A binder to this site on a kinesin light chain from an unclassified Pseudogymnoascus has to cover a largely hydrophobic patch of helical surface while accommodating the polar and charged side chains around it. The binder here is a nanobody. Every structure described, and every gain, loss or neutral effect, is a computational estimate rather than a measurement.

Target sequence: MANLAATWSQQGRYNKAEQLELQVLDLQKSVLGEKHPDTILAMANLAATYFVQQRYNEAEKLGVDVLSLYQEVLGDKHPDTISAREILMATYKKLGRYDEAKKLESQS

Starting nanobody: QVQLQESGGGLVQAGDSLRLSCAASGRFSSRMTMGWFRQAPGKEREFVAGIGGRGGIAHYADFVKGRFTISRDNVKNTVYLQMNSLKPEDTAVYYCAATPFDLFSAQAEAYMYWGQGTQVTVSS

A model of the two together, with the target as the first chain:
Amino acid sequence: MANLAATWSQQGRYNKAEQLELQVLDLQKSVLGEKHPDTILAMANLAATYFVQQRYNEAEKLGVDVLSLYQEVLGDKHPDTISAREILMATYKKLGRYDEAKKLESQS
Amino acid sequence: QVQLQESGGGLVQAGDSLRLSCAASGRFSSRMTMGWFRQAPGKEREFVAGIGGRGGIAHYADFVKGRFTISRDNVKNTVYLQMNSLKPEDTAVYYCAATPFDLFSAQAEAYMYWGQGTQVTVSS
């Protein structure tokens, strides 16, 4: 399921990727729990899909949760946490929210 | 800020090999997907090769057809493109790109960070 959604994103089929990513996320929350790394990864993939579709408000909402969860579960120095921070910063910049991007950068 | 610096370009003859390097610095993560794109004069930028952060799985454009190999060194935060059996058609500016998404994409729109490019010229 997750690998198919990633493949569709690579091929520019973002509407299909979103549908599958939502199903994967719902399943992983119920089976693994909200704090499981695979569940957080599913949230990150959905946020990436929204970002590429230029749906930056939706990407931001997920990105905030993804970063917070990775910080709690993996810590600030973990590669997944670093990547989540960069995605959220880029999302704020796309939204014109430069103060928030700068604040996030300074907190790292 | 993730900064990417390409090196290793140059002028070579058809049939030669060349190895490009791309050093990443700043807020780079070994989980980031790295890729190579190229742009010939008068043409659109096109995907060449990409390598994911998780598992290091490589993907190639169809025209590569076994001639190029992408690899990465997560200790040095460097990605390489080994280019063998070069053809005049491979003449282009080669760009290193990176994205924090934990997904592979051959689409330039998915990449957030770009190097300045390195020229590869293959004479016949």

Numbering is sequential along each chain, with no antibody scheme applied. At the outset, the binder's CDR3 sets F101 against target A48, F51, V52 and I87, flanked by its own P100 and M112. From CDR1, R27 and R31 form salt bridges with target E86 and D80, respectively. Each candidate is built from the parent sequence, the best design so far, and its changes are kept only if it improves on that parent.

Against the target, the F104→N candidate is predicted to perform on par with the parent sequence. This CDR3 phenylalanine only grazes target A6, and asparagine finds no lasting partner, so the ring seems to contribute little in this pose.

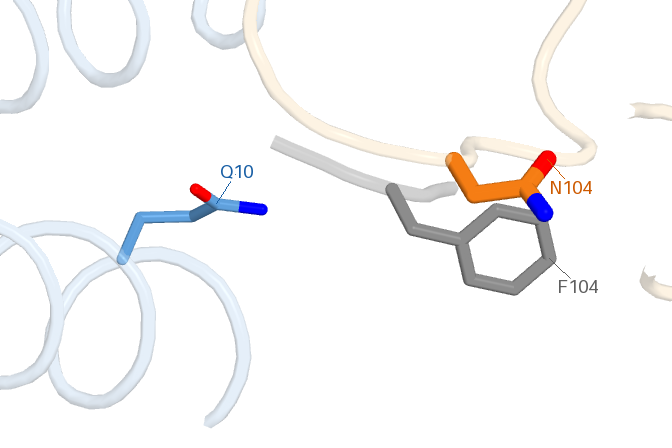
F104→N near target Q10, with the old side chain in gray, the new one in orange and target residues in blue. Each close-up shows one of several predicted models, with close polar atoms joined by dashes; some don't hold up in repeat predictions, and the text doesn't count them.

The binder carrying S30→I/M32→S in CDR1 matches the parent in predicted binding. It gives up the light touch of S30 on target P79 and the packing of M32 on target E86, and neither replacement makes a steady contact. The pose shifts and neighboring CDR1 contacts drop away, apparently at no net cost.

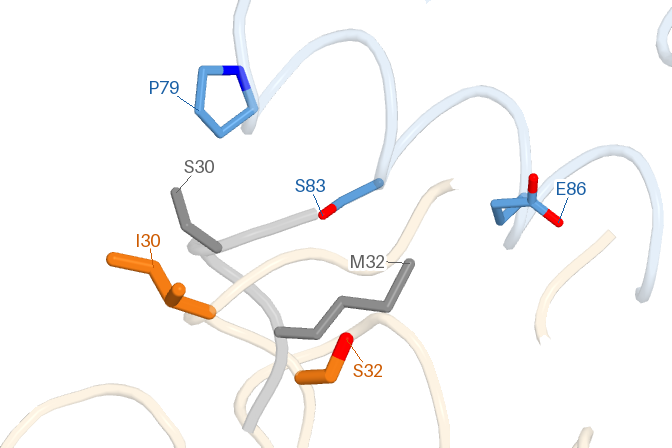
S30→I/M32→S with target P79, S83 and E86.

Calculations indicate that S30→R/Q107→R disfavors complex formation. In the parent, Q107 of CDR3 hydrogen-bonds to target Y14. The candidate cannot be placed reliably, so harm from losing that bond, or from adding two long cationic side chains, remains conjecture.

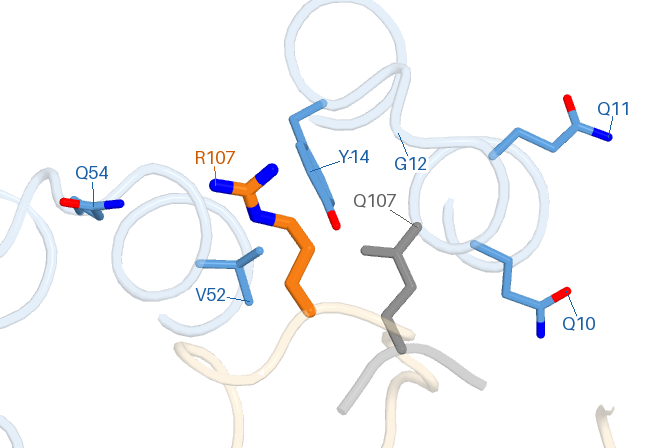
Q107→R near target Q10, Q11, Y14 and V52.

The A106→D/Q107→D candidate is predicted to perform better than the parent. Binder position 106, previously without a partner, forms a salt bridge with target R13, while D107 keeps the hydrogen bond to target Y14. Binder F104 also settles against target Y14, A17 and T49, although the binder's S29 and P100 each lose a contact. Acidic side chains plausibly suit this arginine-bearing edge of the site, but neither change can be credited alone. Both enter the parent sequence.

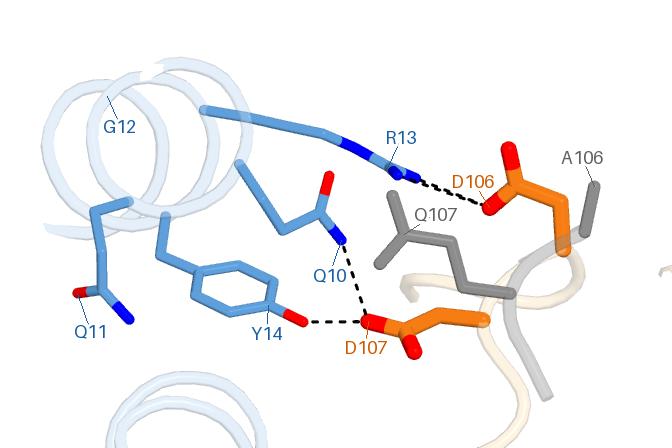
A106→D/Q107→D beside target Q11, R13 and Y14.

With F101→D/F104→Y, the binder falls far short of the parent in predicted binding. Both original rings lie against the target, F101 in the hydrophobic patch and F104 beside it. No dependable pose emerges. Burying a carboxylate at 101 would probably be costly, though this pair does not separate the two changes.

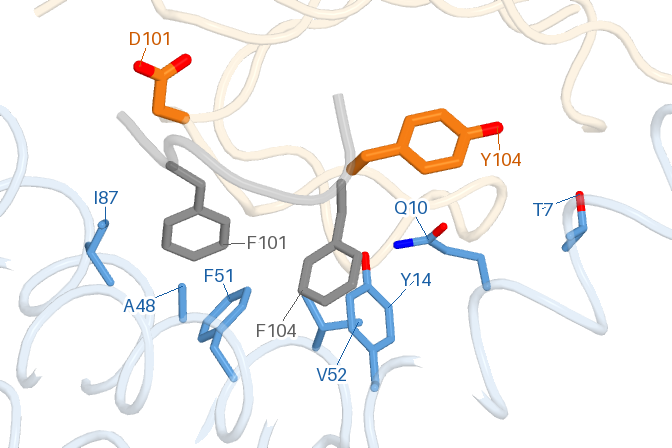
F101→D/F104→Y with target Y14, A48, F51, V52 and I87.

By calculation, F104→Y/E109→N strongly favors complex formation. Tyrosine retains the ring's packing on target Y14, T49 and V52, trades A17 for R13 and A48, and adds a hydrogen bond to T49. Binder E109 only skimmed target F51 and V52, whereas N109 rests on V52 and hydrogen-bonds to its backbone. A hydroxyl and a neutral amide may be satisfying polar groups here without bringing charge to the hydrophobic patch. Both changes are kept, and their success points to F101→D as the likely liability in the preceding candidate.

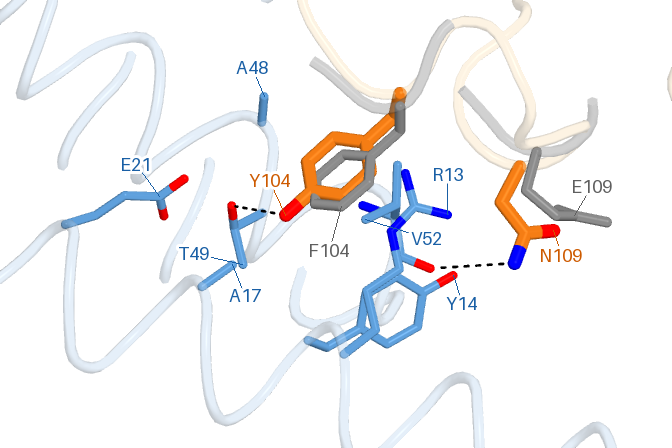
F104→Y/E109→N with target R13, Y14, A48, T49 and V52.

Against the target, the M32→H candidate is expected to do better than the parent. The CDR1 methionine by now hardly reaches target E86, while histidine packs against it and forms a hydrogen bond. Binder Y113 gains packing there too, as binder R27 loses its salt bridge to that glutamate. An imidazole donor seems a better match for the carboxylate than a thioether, and H32 joins the parent sequence.

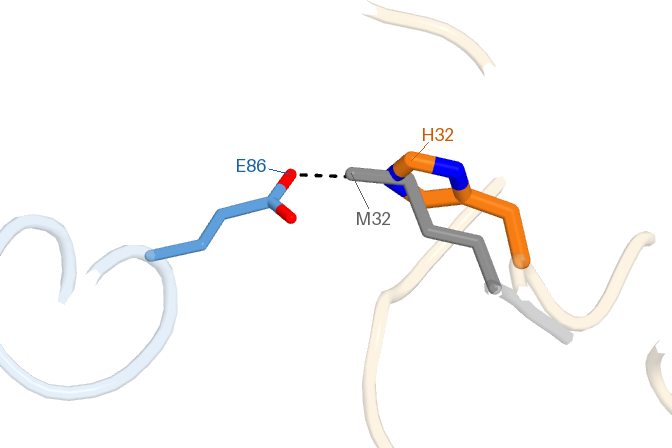
M32→H beside target E86.

The binder carrying P100→A/M112→Y greatly underperforms the parent in modelled binding. In the parent, P100 lies on target S83, E86 and I87, and M112 on target I87 and A90. Alanine could loosen the loop and tyrosine could crowd the helix, but there is no trustworthy pose to check either idea against.

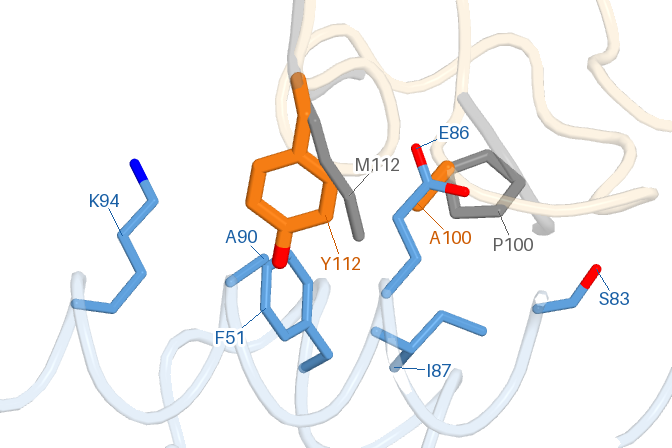
P100→A/M112→Y overlaid on the parent's pose, with target S83, E86, I87 and A90.

Calculations show T99→S/M112→Y strongly disfavoring complex formation, again with the placement uncertain. Binder T99 has no persistent target contact, so any effect it has may come through CDR3 shape. Suspicion falls on the shared M112→Y, although neither pair isolates it.

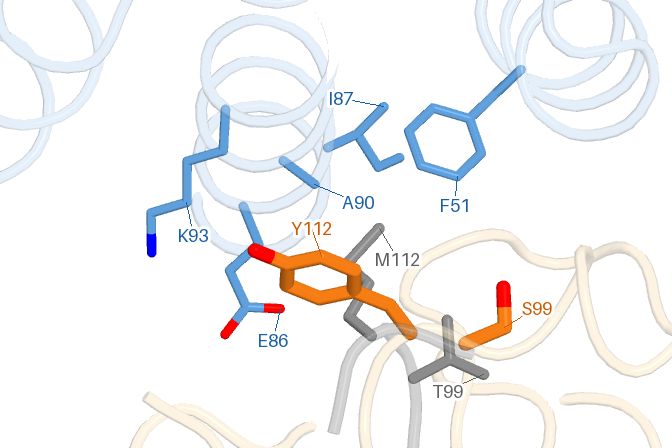
T99→S/M112→Y with target F51, I87, A90 and K93.

The D107→G/A110→L candidate is predicted to perform far worse than the parent. Glycine removes the side chain that hydrogen-bonds to target Y14, and leucine adds bulk where alanine just brushes target V52. A lost bond, a looser loop or crowding could each contribute, and the model is too uncertain to distinguish them.

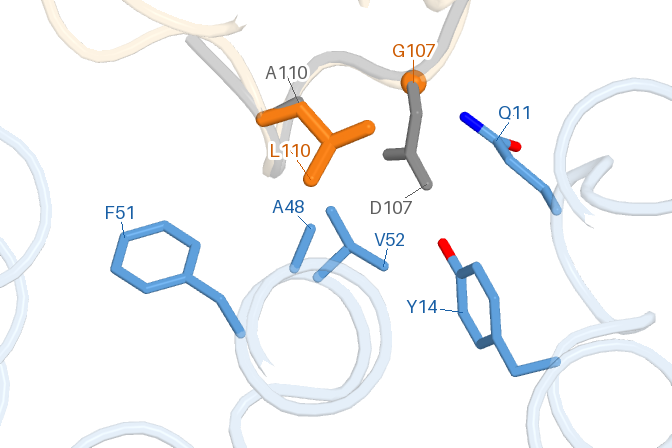
D107→G/A110→L overlaid on the parent's pose, with target Y14, F51 and V52.

With G52→N in CDR2, the binder equals the parent in predicted binding. Neither glycine nor asparagine engages the target steadily, which fits a position outside the interface.

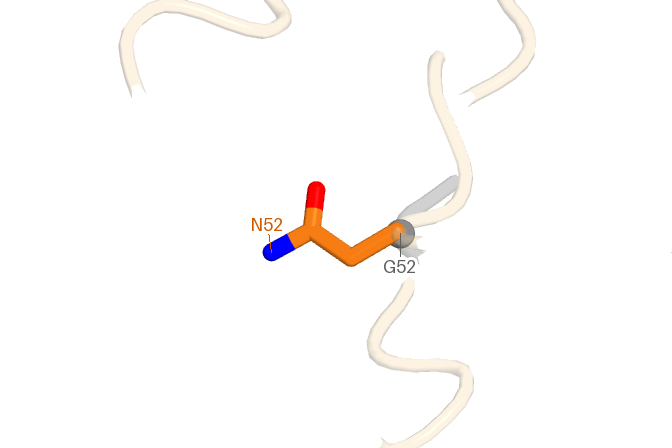
G52→N in the binder, with no target residue close enough to draw.

In the calculations, F101→A/Y113→H weighs heavily against complex formation. Alanine removes the ring that covers target A48, F51 and I87, while histidine replaces a CDR3 tyrosine that both touches and hydrogen-bonds to target E86. No credible pose results. An emptied hydrophobic patch is a plausible cause, but either change could matter.

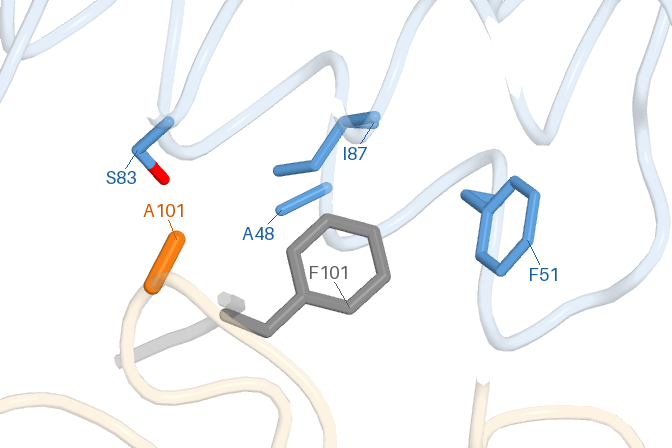
F101→A among target A48, F51, S83 and I87.

The candidate with M112→Y alone is predicted to perform worse than the parent. Tyrosine keeps contact with target A90 but leaves I87 for K93 and K94, suggesting that flexible methionine fits the hydrophobic patch better. The loss is smaller than in either earlier pair containing this change, so P100→A and T99→S probably add costs in those combinations.

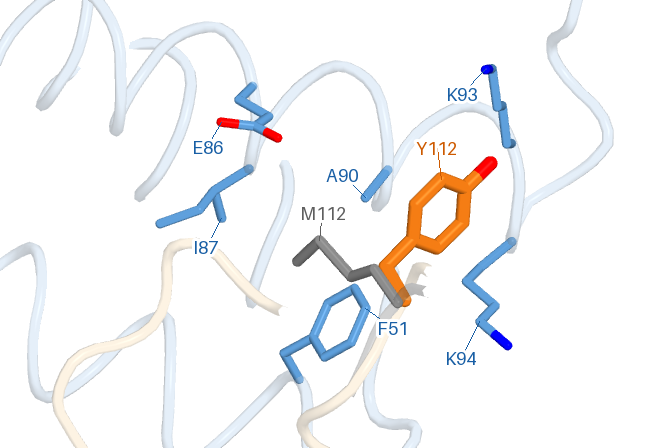
M112→Y with target I87, A90, K93 and K94.

The binder carrying L103→S/A108→Y in CDR3 is level with the parent in computed binding. Serine gives up leucine's packing on target N45, and binder position 108 has no stable contact before or after. The leucine contact appears dispensable, at least in this pairing.

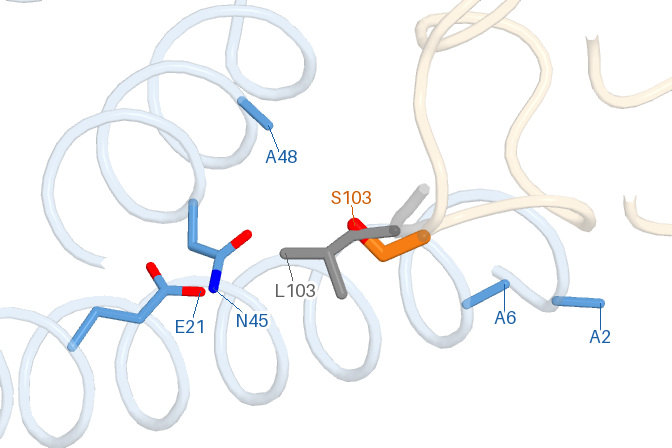
L103→S near target A6, E21, N45 and A48.

Calculations indicate that P100→L/F101→L makes complex formation less favorable. The leucines touch the same target residues as their predecessors. Elsewhere, binder H32 loses its packing on target E86, while binder R31, N109 and M112 gain contacts. This does not readily explain the decline, which may reflect the loss of proline's rigidity or phenylalanine's flat face.

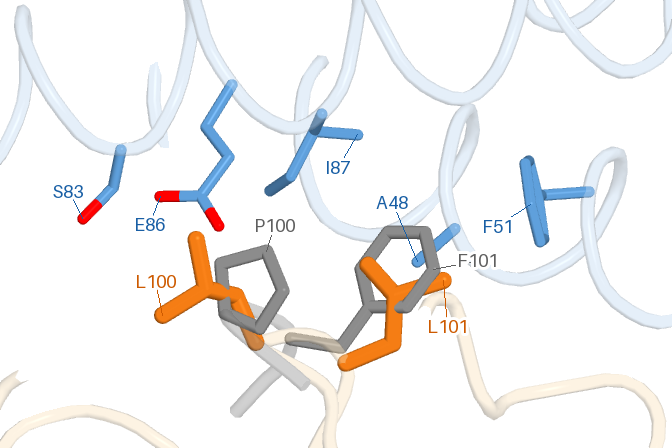
P100→L/F101→L against target A48, F51, S83, E86 and I87.

Against the target, the P100→L/N109→G candidate is expected to fare far worse than the parent, and its pose is unresolved. Besides replacing the proline, it removes the amide that bonds to the backbone of target V52. Both changes could also make CDR3 more flexible, and their shares of the loss are unknown.

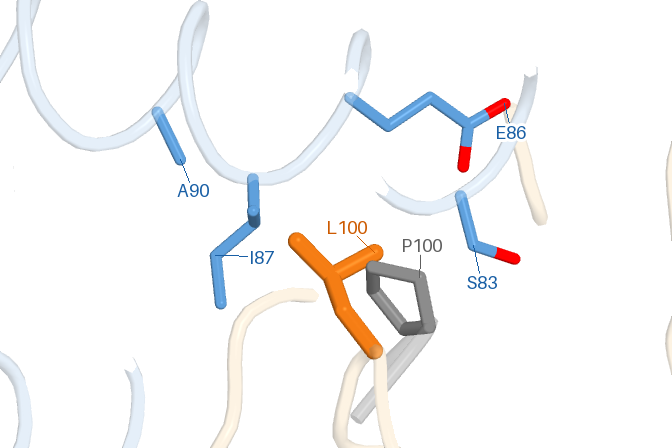
P100→L with target S83, E86, I87 and A90.

The best design overall carries M32→H/F104→Y/A106→D/Q107→D/E109→N. It is predicted to bind far better than the starting nanobody, and its interface is modelled with confidence.

Final sequence: QVQLQESGGGLVQAGDSLRLSCAASGRFSSRHTMGWFRQAPGKEREFVAGIGGRGGIAHYADFVKGRFTISRDNVKNTVYLQMNSLKPEDTAVYYCAATPFDLYSDDANAYMYWGQGTQVTVSS

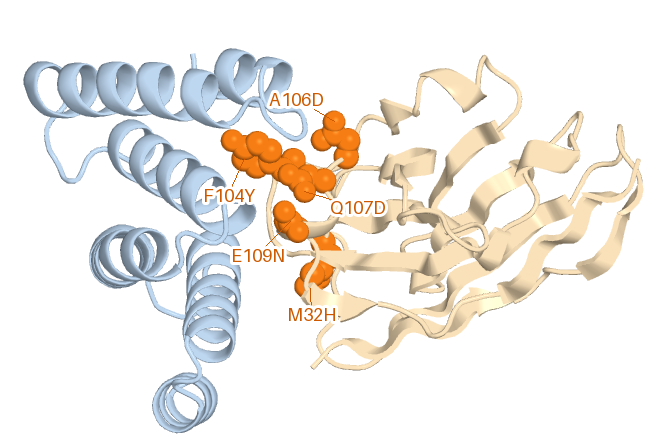
The whole final complex, with the target in pale blue, the binder in pale orange and side chains that differ from the start as orange spheres.

The predictions favor a binder whose CDR3 covers target A48, F51, I87 and A90 with a nonpolar core: proline at 100, phenylalanine at 101 and a flexible methionine at 112. Around that core, they favor hydrogen-bonding side chains, with binder Y104 paired to target T49, N109 to the target's V52 backbone, and H32 and Y113 to target E86. Binder R31 supplies a salt bridge to target D80. Aspartates at binder 106 and 107 are favored as a pair; the bond from D107 to target Y14 persists in the final model, though the bridge from D106 to target R13 does not appear there.

Binder positions 52, 103 and 108 seem to tolerate the changes tried, without gain. Tyrosine at 112 is disfavored on its own. On the weaker evidence of paired changes, the predictions also argue against a charged or smaller residue at 101, replacing P100, glycine at 107 or 109, arginines at 30 and 107, and the combinations containing T99→S, A110→L or Y113→H.